# Tuning a minibinder against Cryptosporidium AP complex subunit sigma

The target was AP complex subunit sigma from Cryptosporidium.

Target sequence: MIHFLLLQNIKGRTRFARWYTILTYKERKYLEEEIQIKIANIENQNISYFNIGNKKIVYKRFSNIYIIVGIDNNDNYLFASCLIQLIAEITQKRLQRISEIDIVYQSKRFSAIIDEIVMGGEVIDTSIPNILKRLRYI

Starting minibinder: DRLYREAKALLDAIEASIPPENRDKVRQFKEETLRNLRSSPNERRARSTLNMLKVLKKYPESARRLFEN

Modelled complex:
Amino acid sequence: MIHFLLLQNIKGRTRFARWYTILTYKERKYLEEEIQIKIANIENQNISYFNIGNKKIVYKRFSNIYIIVGIDNNDNYLFASCLIQLIAEITQKRLQRISEIDIVYQSKRFSAIIDEIVMGGEVIDTSIPNILKRLRYI
Amino acid sequence: DRLYREAKALLDAIEASIPPENRDKVRQFKEETLRNLRSSPNERRARSTLNMLKVLKKYPESARRLFEN
Repeated sequence: MIHFLLLQNIKGRTRFARWYTILTYKERKYLEEEIQIKIANIENQNISYFNIGNKKIVYKRFSNIYIIVGIDNNDNYLFASCLIQLIAEITQKRLQRISEIDIVYQSKRFSAIIDEIVMGGEVIDTSIPNILKRLRYI
Repeated sequence: DRLYREAKALLDAIEASIPPENRDKVRQFKEETLRNLRSSPNERRARSTLNMLKVLKKYPESARRLFEN
């Protein structure tokens, strides 16, 4: 199960969030701050995940942002890594760029991409042509 | 049934893209994935697993990394 999806800039500011599990405001803020700290402390870019509590945090950098996915500890992190690549490919095709500015200014369009792929913390569709077709008029 | 059969086909294709020296891990992953799919609590979770296998097949370098080291 996917617990959340975040986009943070390289300074750790959250620019987009989807929460698929019920968390209080304090719990959400704690996770965002811990993710920022852990990503900032990683010296080796070959490490693409870490744990916070009972969750596995999988991330990848694109330009000046991180795409970050929180999953169950018992889920394979490479599924989340591949999901991040799919999100990036669809975003590139629809918004032309994966950058902080484009995601912030086109946040409704980015949000629609995410909601075509993930619903209720589960992956519901991965067909790039079908997803792009459904998003054509948004 | 249909979901199980489709997942097995995807897993067989992923296995074929993996070097022979890493296939013990692929076999183990394949058996575990099929077992979890058969015991899935609902169709939504089973469909999500199938969709993740489709993504894994789409990105063969990431699939290969799953079974290295």

All structures and effects on binding described here were computed predictions, and none was measured.

## Helix 3 and the residues around it

The first variant changed S to Q at position 48 of the binder, and predicted affinity fell sharply. S48, in helix 3, had rested against target E122, hydrogen bonding to it and to the backbone of target V123. With glutamine, the binder could not be placed reliably, perhaps because the longer side chain lacked room. The starting design remained the incumbent, the best design so far.

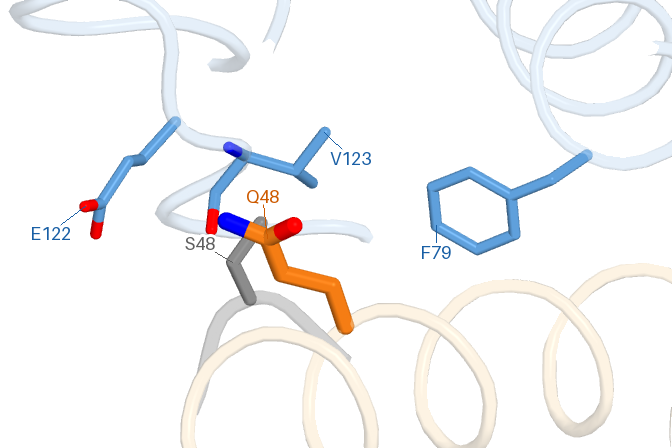
S to Q at position 48 near target F79, E122 and V123, with the old side chain gray, the new one orange and target residues blue. In every panel, a dashed line is a polar contact in that particular model; the text follows the consensus of the predictions, so the two can differ.

Two substitutions came together next, T to I at position 49 and S to M at position 62. This variant ranked better and became the incumbent. T49 had lacked a steady partner, whereas I49 lay against target F79. M62 traded serine's hydrogen bond to target Q85 for packing against the same residue. The binder also shifted, and its E32 gained a hydrogen bond to target N76. Added nonpolar contact may have helped, but neither substitution could be credited alone.

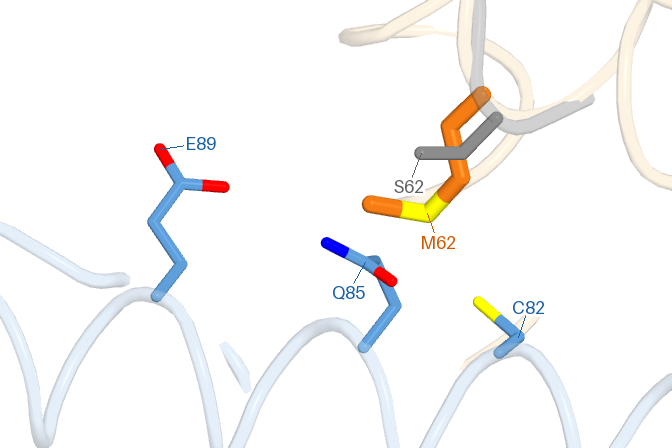
S to M at position 62 near target C82, Q85 and E89, with the old binder overlaid on the new pose.

Changing Y to L at position 59, in the loop after helix 3, was predicted to destabilize the complex severely. The incumbent's tyrosine leaned on target I128, while leucine only grazed target E89. Binder R44 and N51 also lost hydrogen bonds to the target backbone. The aromatic ring probably offered a reach that leucine could not match, and Y59 stayed.

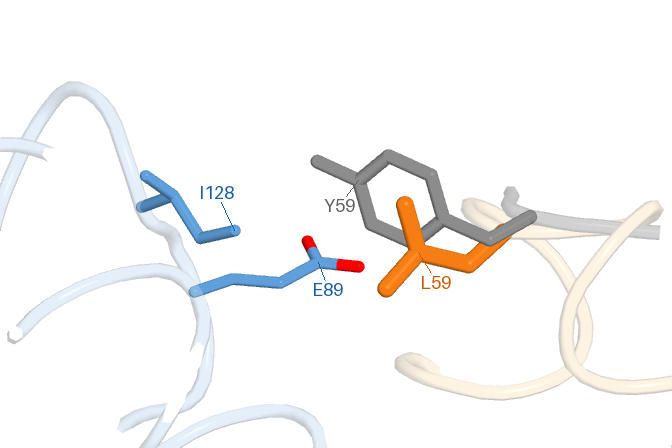
Y to L at position 59, with target E89 and I128.

With N to D at position 36, in helix 2, the ranking was essentially unchanged, so the incumbent stood. Both side chains merely brushed target N74. With so little contact, the added negative charge apparently had little to act on.

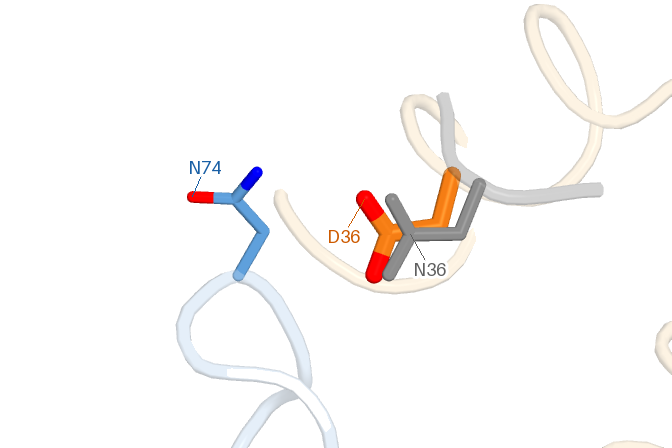
N to D at position 36, beside target N74.

## Along the face of helix 3

Substituting R to V at position 44 caused a large decrease in predicted affinity. Arginine had touched target E122 and hydrogen bonded to the backbone of target M119, and valine kept only the E122 contact. Its side chain cannot donate a hydrogen bond and is less suited to a helix, either of which might have mattered. R44 was retained.

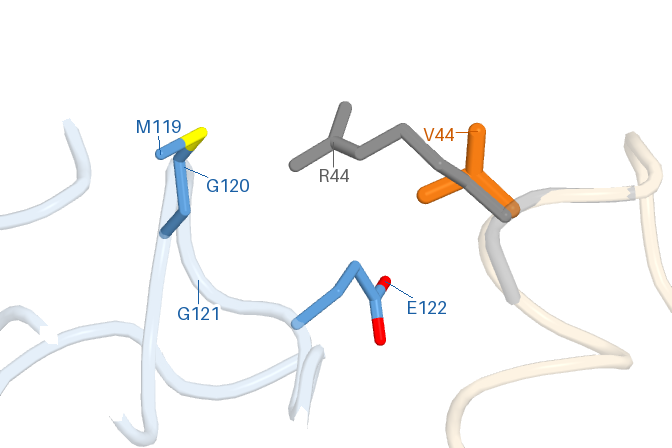
R to V at position 44, with target M119, G120, G121 and E122.

A variant combining R to K at position 45 with L to M at position 66 ranked worse and was dropped. K45 formed a salt bridge with target D75 in place of arginine's contact with target E122. In helix 4, M66 kept leucine's contact with target C82 but touched L78 instead of S81. These exchanges did not reveal which substitution was responsible.

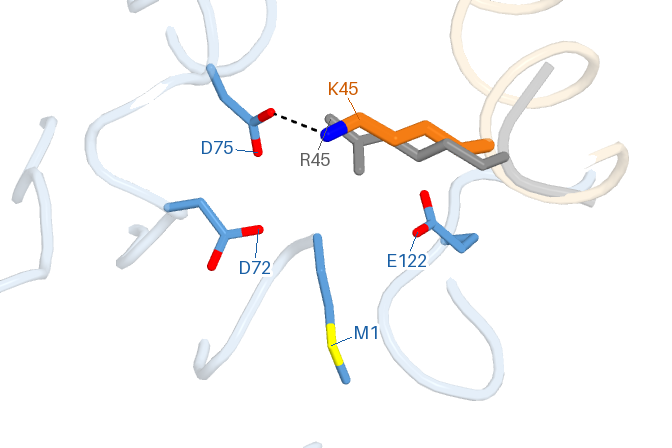
R to K at position 45, among target M1, D72, D75 and E122.

After a change of V to L at position 55, predicted affinity increased, making this variant the incumbent. Leucine preserved valine's contacts with target C82 and T126 and also reached target L86. Its extra carbon plausibly filled out this largely nonpolar patch, and leucine generally sits well in a helix.

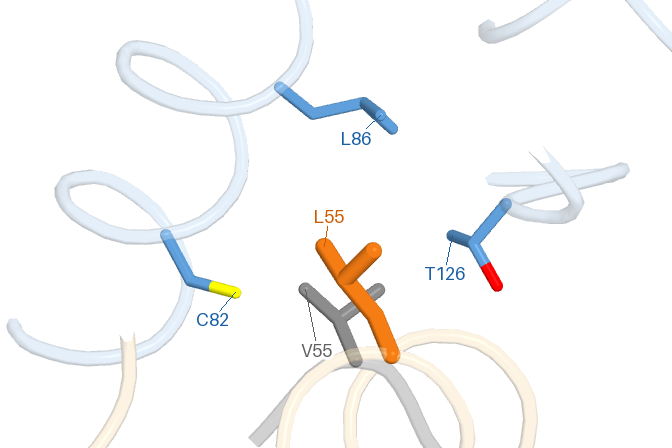
V to L at position 55, with target C82, L86 and T126.

The substitution S to Q at position 48 was then tried on this incumbent, where it ranked far worse and was discarded. Glutamine kept a hydrogen bond to target E122 and touched target F79, but gave up serine's bond to the backbone of target V123. The binder moved, and its F29 and E32 lost contacts with target N76. This suggested that the larger side chain fitted only by displacing the binder.

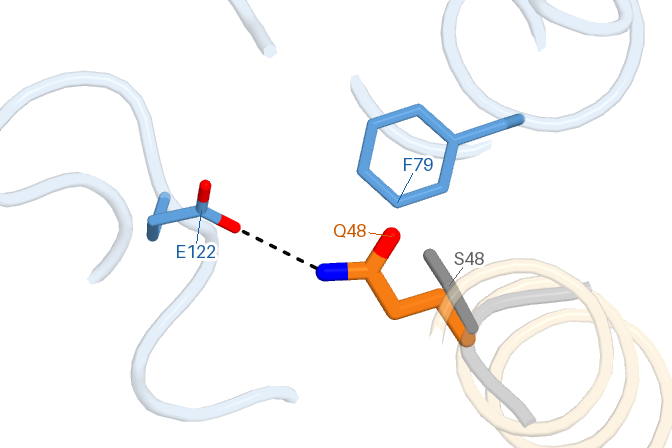
S to Q at position 48 near target F79 and E122, with the old binder overlaid on the new pose.

## Where helices 2 and 3 met the target

Reversing a charge, E to K at position 32, lowered predicted affinity steeply. Glutamate had touched target N76 and hydrogen bonded to it, while lysine found no lasting partner. Farther away, binder F67 lost contact with target L78. Lysine's side chain cannot accept a hydrogen bond as glutamate's does, which may have unsettled this arrangement. E32 stayed.

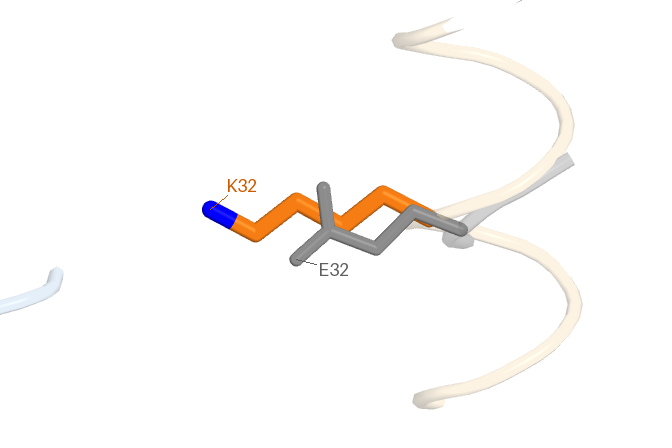
E to K at position 32, with the old binder overlaid on the new pose and no target residue near enough to draw.

The next variant paired T to R at position 33 with M to L at position 52. It was predicted to destabilize the complex greatly and was not kept. T33 had touched target F79, but arginine made no stable contact. M52 had nestled among target F79, C82, L83 and V123, whereas leucine reached only F79, and the pose shifted. Branched leucine may have been unable to follow methionine's flexible path into this patch, though the arginine could also have been responsible.

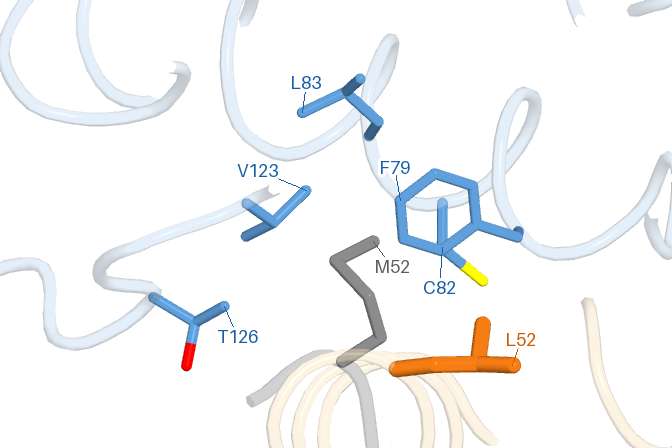
M to L at position 52, with target F79, C82, L83, V123 and T126.

On its own, M to P at position 52 ranked far below the incumbent, which was retained. No dependable binding arrangement emerged. Proline lacks both methionine's reach and the backbone amide hydrogen that a helix relies on, so it probably removed the packing around target F79 and L83 while distorting helix 3.

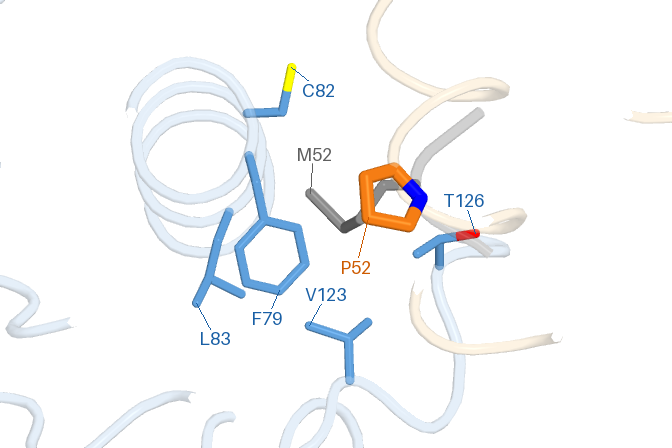
M to P at position 52, with target F79, C82, L83, V123 and T126.

Changing F to Q at position 29 was predicted to stabilize the complex, and this variant took over as incumbent. Phenylalanine had lain against target N76, L78 and F79, while glutamine met target Y77. Binder T33 and N36 gained hydrogen bonds to target N76, replacing the one from binder E32. Removing the bulky ring may have let helix 2 settle into these polar contacts. Binder R44 also lost its bond to target M119, so neither that bond nor the one from E32 appeared indispensable.

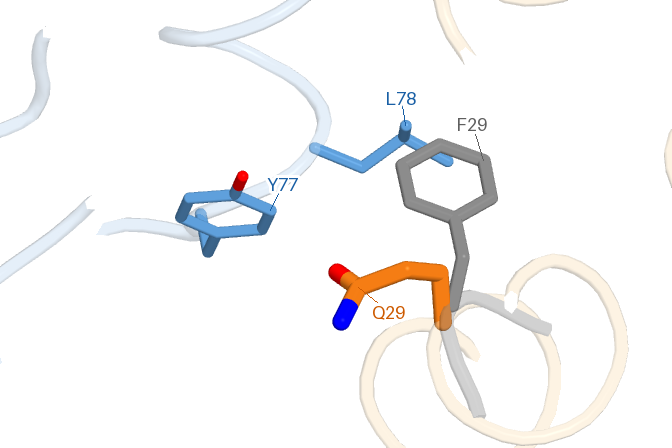
F to Q at position 29 near target Y77 and L78, with the old binder overlaid on the new pose.

## From helix 3 to helix 4

In this new background, S to Q at position 48 decreased predicted affinity by a wide margin, and serine stayed. By now S48 simply rested on target F79. Glutamine instead touched target T126 and hydrogen bonded to the backbone of target I124, while binder T33 lost its packing against target N76. Serine had no hydrogen bond to the target to lose here, so limited room was the likelier explanation across all three backgrounds.

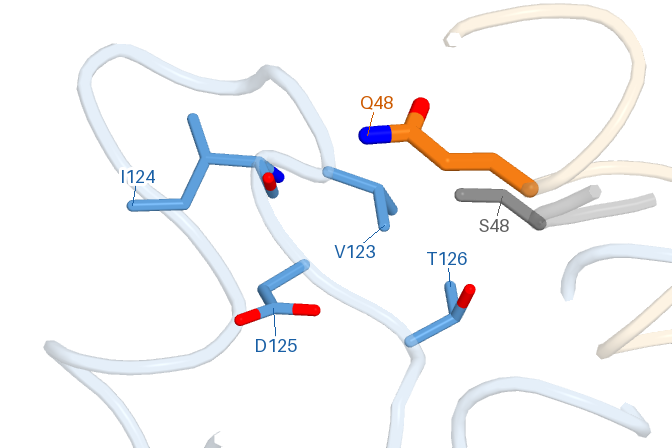
S to Q at position 48 near target V123, I124, D125 and T126, with the old binder overlaid on the new pose.

Together, E to P at position 43 and N to K at position 51 left predicted affinity about level, and neither was carried forward. Position 43 had no consistent target contact with either residue, while K51 turned asparagine's glancing touch on target T126 into fuller packing. Proline was perhaps tolerated because it sat near the start of helix 3, off the binding surface.

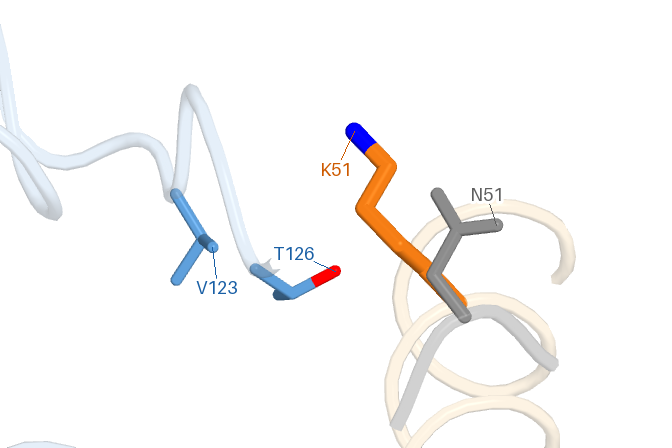
N to K at position 51, with target V123 and T126.

Another variant joined I to E at position 49 with L to Q at position 56. It ranked much worse and was set aside. I49 had been touching target N76, and glutamate brought a negative charge close to the likewise negative target D75. Q56 kept leucine's contact with target C82 and added a hydrogen bond to N76, but the binder shifted and its T33 and N36 lost their own bonds to that residue. Charge repulsion and competition for N76 were both plausible causes, and this variant could not separate them.

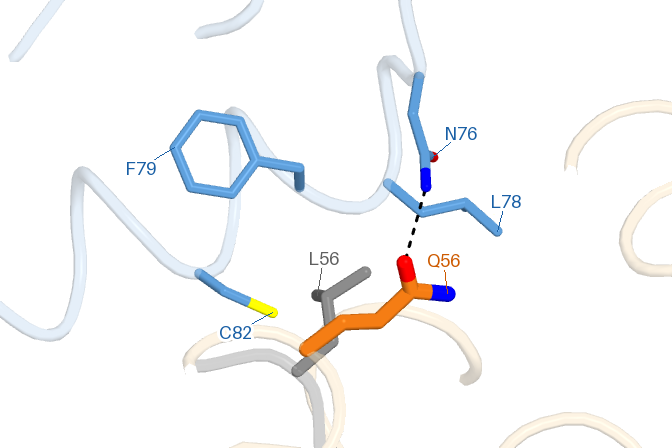
L to Q at position 56 near target N76, L78, F79 and C82, with the old binder overlaid on the new pose.

For F to Q at position 67, in helix 4, the prediction was a strongly destabilized complex, so the incumbent held. The ring had rested on target L78, whereas glutamine made no persistent contact and the binder adopted a different pose. That nonpolar contact may have anchored this end of the binder. The same exchange had ranked better at position 29, a reminder that a substitution's effect depends on its surroundings.

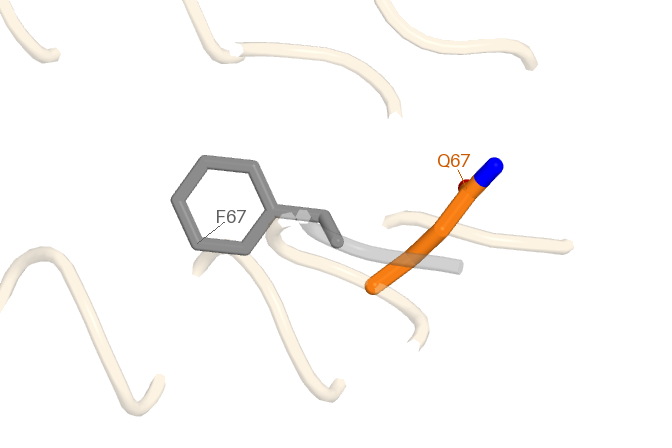
F to Q at position 67, with the old binder overlaid on the new pose and no target residue near enough to draw.

## The interface as a whole

The best design overall carried F to Q at position 29, T to I at position 49, V to L at position 55 and S to M at position 62. It ranked far better than the starting design, and its interface was predicted with confidence.

Final minibinder: DRLYREAKALLDAIEASIPPENRDKVRQQKEETLRNLRSSPNERRARSILNMLKLLKKYPEMARRLFEN

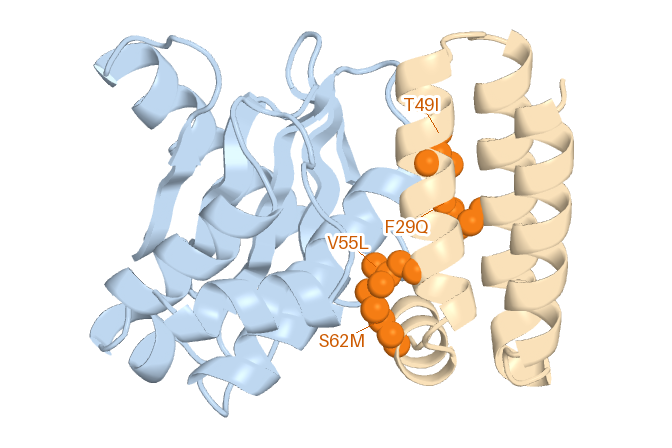
The whole final complex, with the target pale blue, the binder pale orange and side chains that differ from the start as orange spheres.

The predictions favored a nonpolar center on helix 3. Flexible M52 reached target F79, C82, L83, V123 and T126, flanked by L55 against target L86 and I128 and by L56 against target C82. Aromatic residues were preferred farther out, with Y59 on target I128 and F67 on target L78. I49 and M62, supported as a pair, ended up against target N76 and against target Q85, L86 and E89, respectively.

Around that center, the favored design was polar. Binder Q29 met target Y77, binder T33 and N36 hydrogen bonded to target N76, and binder R45 and R65 formed salt bridges with target D75 and E89, respectively. Positions 36, 43 and 51 tolerated the substitutions tried there.

The most consistent preference was for a small serine over glutamine at position 48. The predictions also argued against proline at 52, lysine at 32, valine at 44 and giving up the ring at 59 or 67, and, less certainly, against placing a negative charge beside target D75.